Engineer: The target is a PilT protein domain protein from Anabaena, possibly a single domain of it: MKYLLDTCVISEYVKKQPNQQVINWIDEQKESSLFISIITIAEIKKGIVKIEKSQPSRYQKLEQWLQKLAQRFKNRTLPLNENILDTWAKICGQSEAQGKKLPIMDSLIAATASAPPKNRKAKLRGG

The starting binder is a nanobody, numbered sequentially along its chain: QVQLVESGGGLVQAGGSLRLSCAASGSISSISSRGWYRQAPGKERELVAAIYDDGSIDYADSVKGRFTISRDNAKNTVYLQMNSLKPEDTAVYYCNFIRESQLSLEPYYKDYWGKGTPVTVSS

This is the structural model for those sequences.
Amino acid sequence: MKYLLDTCVISEYVKKQPNQQVINWIDEQKESSLFISIITIAEIKKGIVKIEKSQPSRYQKLEQWLQKLAQRFKNRTLPLNENILDTWAKICGQSEAQGKKLPIMDSLIAATASAPPKNRKAKLRGG
Amino acid sequence: QVQLVESGGGLVQAGGSLRLSCAASGSISSISSRGWYRQAPGKERELVAAIYDDGSIDYADSVKGRFTISRDNAKNTVYLQMNSLKPEDTAVYYCNFIRESQLSLEPYYKDYWGKGTPVTVSS
């Protein structure tokens, strides 16, 4: 089984008081089964940039951590492409027709998990 | 959900030998150390031997020259060859793995323990 880890799950690694059950679950998966979206990298980078001036020491730690994350997932970071964006349009269009607007970054991650091939599945909030 | 399973314990005469084995029942990433502990009745659990990811090894003074720890990284296993056994070696032997989380910003380690395998050395 393959898992697409969302930004909340990956961000557990950098919390000052992480949920150890989430950390243990990730570290007990076969590494080749774990994927992240390029969108997750972007969200993390945005969060790091926000604290550059206010928390420069933490900024430096998180920059180094992001380099480790990117290297670890070098071949397991899923791109954004036209097929994923077509899936995203269908998901969001159907939801909005029913009166529910989905946050854009969450919906892009969901579309990444839903797009072919069928051997990928999203795991939302830890097991 | 990951469990360590020990095997190879039992009853043996003094001067005899046993080989303990321990394997993980699932995946554990980034094992930083593998080891054996023992606990005799009424005593605290004590380190017997440990092998670290860099290949370095620690032995308790009481077992040096008699016991040998080894590992098989491909199978996530650890072994303890116990030679020249003495009645003082009688205990429940526990397998221990320590995982270091590679991606945690703050250091984080997780201990995994087996249920233990009893070893009895008769006089």

Analyst: All structures and outcomes here are model predictions, so experiments could show something different.

Engineer: What do S101I and L105I do together in the binder's CDR3?

Analyst: They are predicted to impair binding greatly. In the baseline, S101 hydrogen-bonds to target D27, while L105 rests against target V14 and K61 and forms a backbone hydrogen bond with Y13. Isoleucine cannot supply serine's hydroxyl, and at 105 its branching near the backbone may fit poorly. The variant has no reliable pose to tell us which matters.

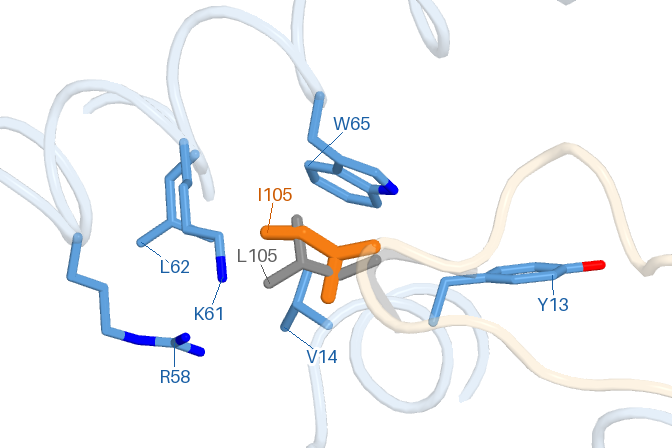
L105I is shown near target Y13, V14 and K61, with the old side chain gray, the new one orange and target residues blue. These views use one predicted model apiece and draw its polar contacts as dashes; some don't hold up in repeat predictions, and the text doesn't count them.

Engineer: What about L103W with Y108F, also in CDR3?

Analyst: That variant is inferior by the score, and its placement is uncertain. Binder L103 sits among target Y13, K68, L69 and R72, where tryptophan may be too bulky. Binder Y108 hydrogen-bonds to target N24, and phenylalanine lacks the hydroxyl that probably makes that bond.

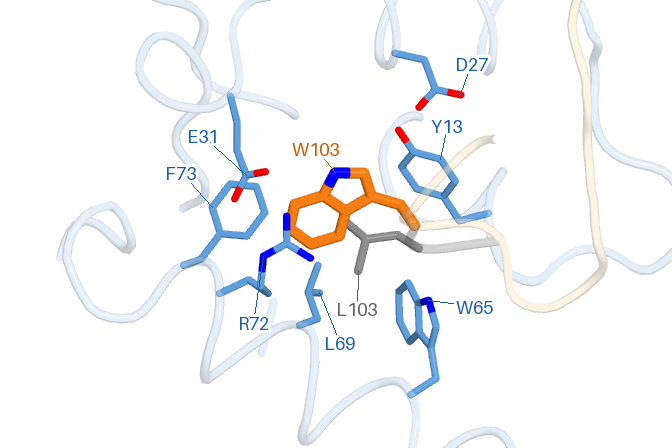
L103W is shown with target Y13, W65, L69 and R72.

Engineer: And S27L in CDR1, paired with K110E in CDR3?

Analyst: The calculation strongly disfavors them. Binder S27 only grazes target E28, Q29 and K30, a polar stretch with little to offer leucine. Binder K110 lies against target N24, and reversing its charge could be costly near the acidic D27 and E28. With no dependable pose, both explanations are guesses.

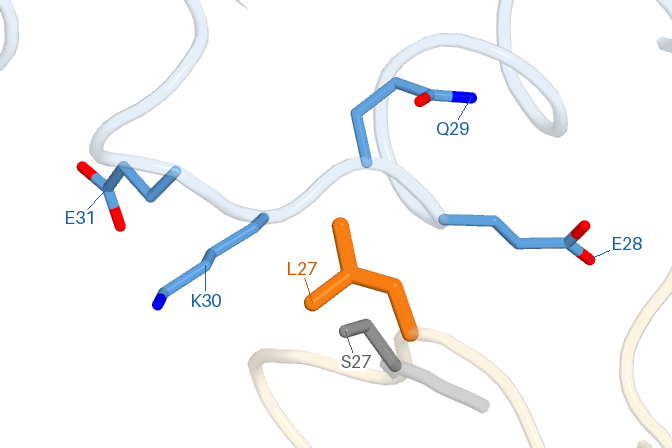
S27L is shown beside target E28, Q29 and K30, with the variant laid onto the earlier design's pose.

Engineer: How does S30N in CDR1 fare with Q102L in CDR3?

Analyst: The pair is predicted to improve binding, and both edits enter the baseline. The contacts don't explain why. Binder position 30 has no lasting contact before or after, 102 gives up a faint touch on target R72, and binder S29 loses its hydrogen bond to the backbone of target D27.

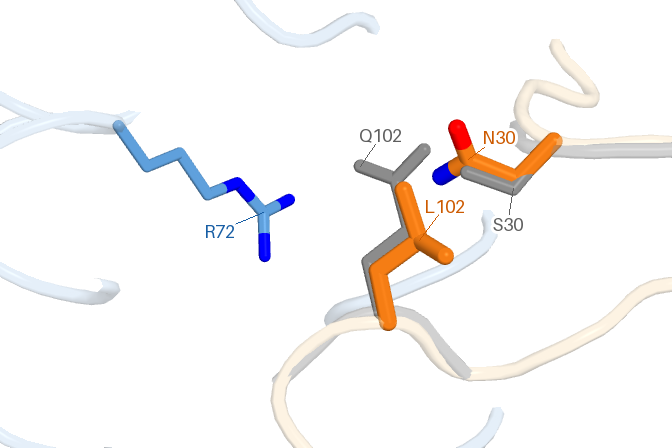
Q102L and S30N are shown with target R72.

Engineer: From there, what happens with S101G and L105W?

Analyst: The result is far inferior by the score, with no trustworthy pose. Glycine removes the side chain that bonds to target D27 and makes the loop more flexible. Tryptophan may crowd the spot where binder L105 meets target V14, K61 and W65. The baseline stands.

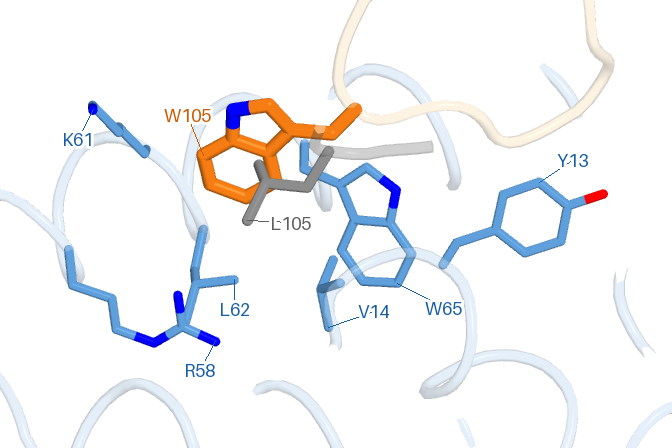
L105W is shown among target Y13, V14, K61 and W65.

Engineer: Suppose L105I is combined with R99Y in CDR3.

Analyst: Predicted binding is heavily impaired, and the binder cannot be placed with confidence. Binder R99 lies against target D27, so tyrosine removes a positive charge beside an acid. L105I has now appeared in two disfavored variants, which casts suspicion on it without isolating it.

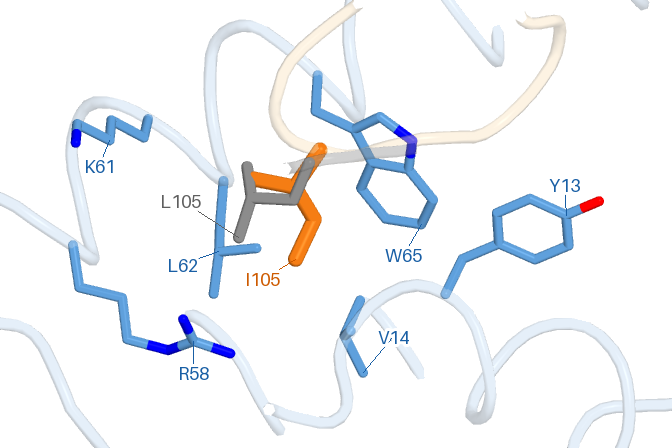
L105I is shown next to target Y13, V14, K61 and W65.

Engineer: What comes of the CDR3 edits S104A and K110T?

Analyst: They are disfavored by a wide margin. Binder S104 merely brushes target Y13 and I23, and K110 rests on target N24. Such modest contacts hardly explain the drop, and the variant yields no clear pose. Loop shape or the lost positive charge may be involved.

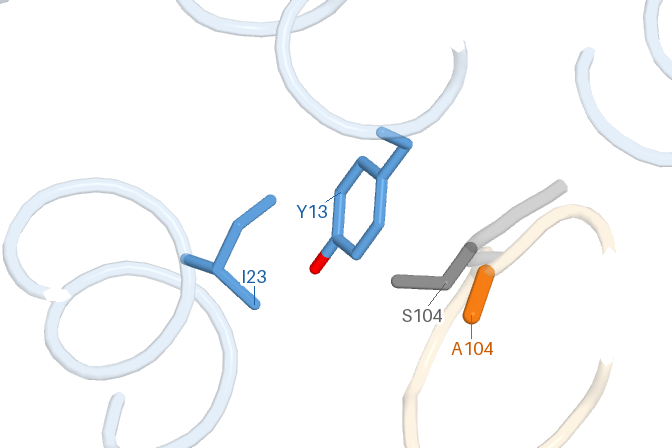
S104A is shown near target Y13 and I23.

Engineer: How about S29Y in CDR1 with L103F?

Analyst: This variant is superior by the score and becomes the baseline. The pose shifts. Binder F103 keeps leucine's contacts with target Y13, L69 and R72 and its backbone hydrogen bond to W65. It leaves K68 and reaches I10, I26, E31, L34 and F73, a largely hydrophobic pocket that plausibly suits a flat, nonpolar ring. Binder Y29 lies against target Q29 and K30, where serine had no lasting contact.

The inherited edits now take part too: binder N30 hydrogen-bonds to the backbone of target D27 and Q29, and L102 meets target I26. In exchange, binder L105 loses its backbone bond to target Y13, E106 its salt bridge to target K61, and Y108 its contact with target Q20. Neither edit can take sole credit.

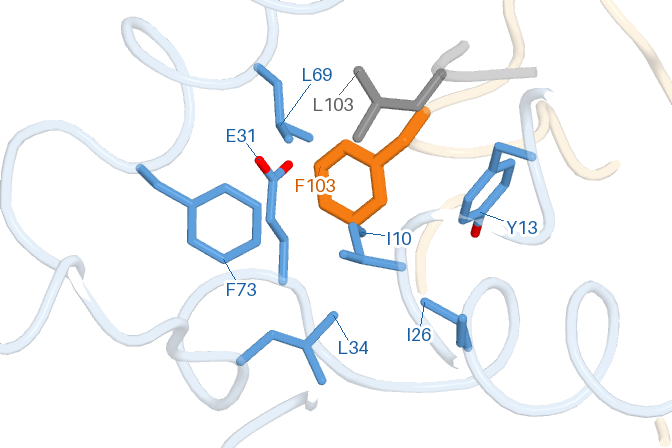
L103F is shown with target I10, Y13, I26, L34, L69 and F73.

Engineer: What is the effect of L102F with F103Y?

Analyst: It is predicted to impair binding. Binder F102 keeps leucine's contacts with target I26, D27 and E31 and adds L34. Y103 loses L34 and gains a hydrogen bond to target E31. Binder R99 trades its bond to the backbone of target D27 for a salt bridge with that residue, and N30 loses both its bonds to the target backbone. The new polar contacts may not repay those losses or the cost of burying a hydroxyl.

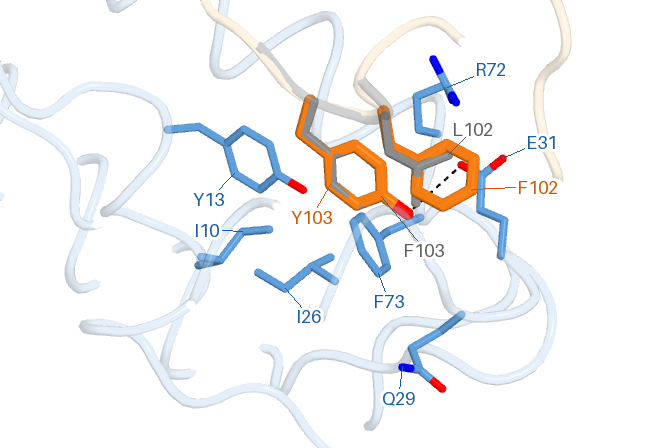
F103Y and L102F are shown with target I10, Y13, I26, E31, R72 and F73.

Engineer: And S27K together with K110Q?

Analyst: By the score, that is much inferior. In this baseline, binder S27 sits against target E28 and hydrogen-bonds to its backbone. Lysine holds no steady contact there, despite the attractive charge, so a short polar side chain may fit better. Binder K110 only skims target N24, and glutamine similarly skims Q20 and N24.

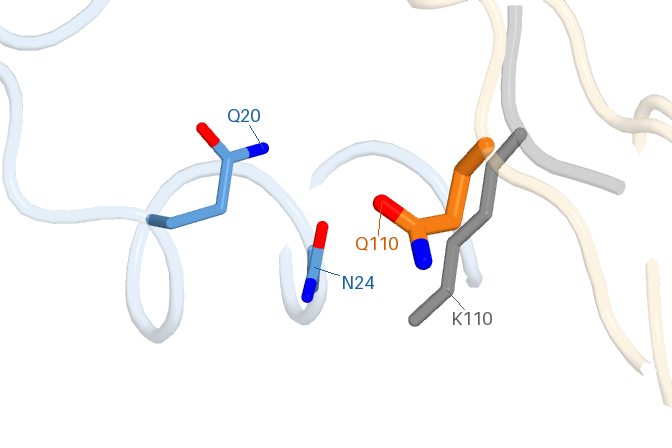
K110Q is shown beside target Q20 and N24.

Engineer: What do N30F and L102D give?

Analyst: A strongly disfavored variant, without a reliable pose. Phenylalanine has no side-chain amide to replace binder N30's bonds to the backbone of target D27 and Q29. Binder L102 nestles against target I26, D27 and E31, so aspartate would put a negative charge beside two acids and a hydrophobic residue. Repulsion is a reasonable inference.

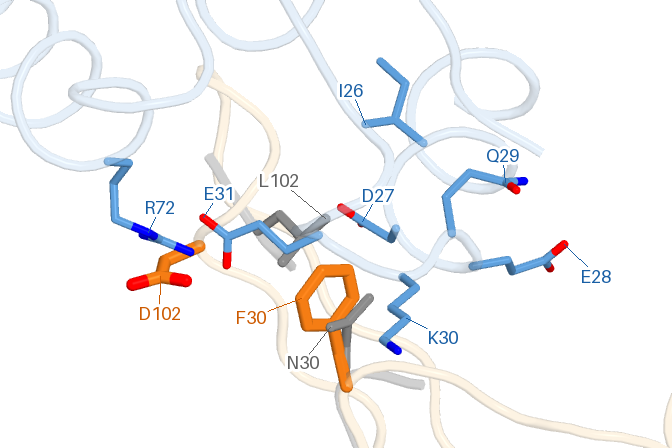
L102D and N30F are shown with target I26, D27, Q29 and E31, with the variant laid onto the earlier design's pose.

Engineer: What does the calculation make of R99K and F103G?

Analyst: It disfavors them heavily and finds no settled placement. Glycine removes the whole ring that fills the pocket around target I10, Y13, L69 and F73, a likely cost. Lysine keeps binder R99's charge but lacks its broad guanidinium group, and that arginine touches target D27 and E28 and bonds to the D27 backbone.

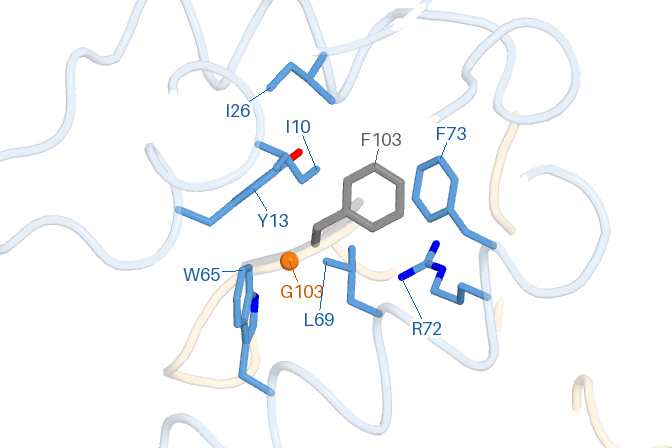
F103G is shown with target I10, Y13, I26, L69 and F73.

Engineer: And if R99K comes with L105M?

Analyst: A large impairment of binding is predicted. Binder K99 retains the bond to the backbone of target D27 but no longer touches E28. M105 keeps target V14, K61 and W65 and adds L62, while binder S101 loses its hydrogen bond to target D27. The looser hold on that acidic patch may contribute, though these small changes don't fully explain the result.

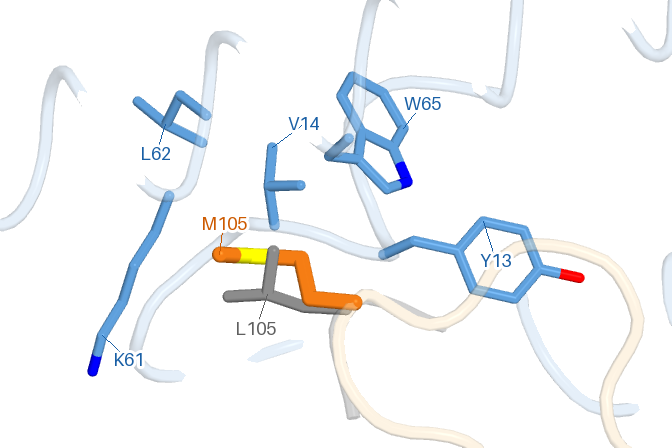
L105M is shown among target V14, K61, L62 and W65.

Engineer: What about I28T and Y29N in CDR1?

Analyst: The calculation favors them, and both are carried forward. Binder N29 keeps tyrosine's contacts with target Q29 and K30, and also meets E28 and hydrogen-bonds to its backbone. A compact amide seems well suited to this exposed backbone, although binder R99 loses its bond to the backbone of target D27. Binder position 28 has no stable contact as either residue, but an indirect contribution remains possible.

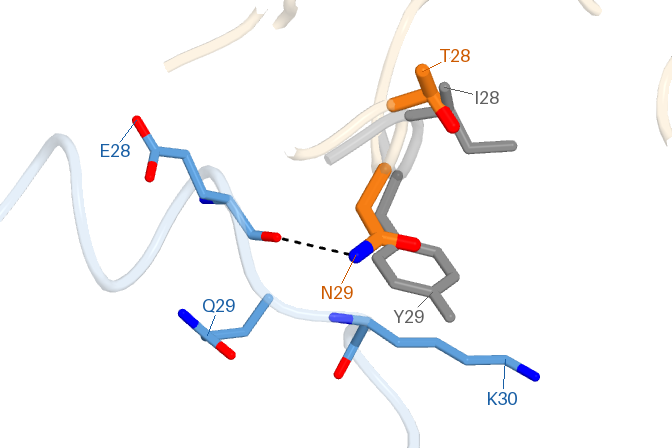
Y29N and I28T are shown beside target E28, Q29 and K30.

Engineer: How does F103Y do alongside S104D?

Analyst: It is markedly inferior by the score, so the baseline stays. Binder Y103 keeps most pocket contacts but loses target E31, and its hydroxyl gains no hydrogen bond. D104 presses on target Y13, where serine only grazed Y13 and W65. Binder L102 loses target I26 and its backbone bond to D27, and N29 stops lying against target E28. New contacts from binder L102 to target R72, and from L105 to Q64 and K68, apparently don't compensate. Added polarity around the pocket may be displacing the loop.

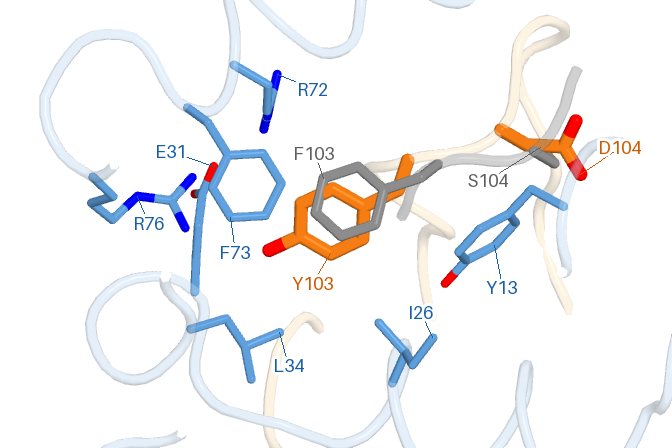
F103Y and S104D are shown with target Y13, I26, E31, L34, R72 and F73.

Engineer: Which design is best overall?

Analyst: The one carrying I28T, S29N, S30N, Q102L and L103F. It is far superior to the start by the score, and its interface is predicted with confidence: QVQLVESGGGLVQAGGSLRLSCAASGSTNNISSRGWYRQAPGKERELVAAIYDDGSIDYADSVKGRFTISRDNAKNTVYLQMNSLKPEDTAVYYCNFIRESLFSLEPYYKDYWGKGTPVTVSS

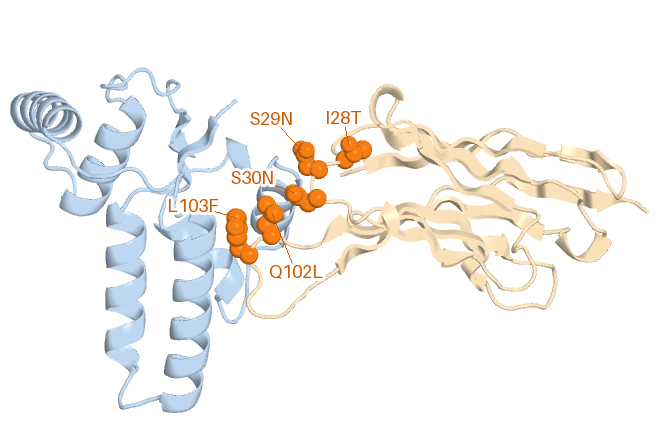
The final complex is shown with the target pale blue, the binder pale orange and the side chains that differ from the start as orange spheres.

Engineer: So what does this target want from a binder?

Analyst: The predictions favor a hydrophobic CDR3 anchor with polar support. Binder F103 fills the pocket lined by target I10, Y13, I26, L34, L69 and F73, flanked by L102 on target I26 and L105 on V14 and W65. Short polar side chains at binder 27, 29 and 30 bond to the target backbone from D27 to Q29, while binder R99 and S101 engage target D27.

The calculation disfavors variants with tryptophan, tyrosine or glycine at binder 103, aspartate at 102 or 104, or long or bulky residues at 27 and 30. It also disfavors every variant that replaces binder R99, S101, L105 or K110. Since all edits come in pairs, these preferences at individual positions remain inferences.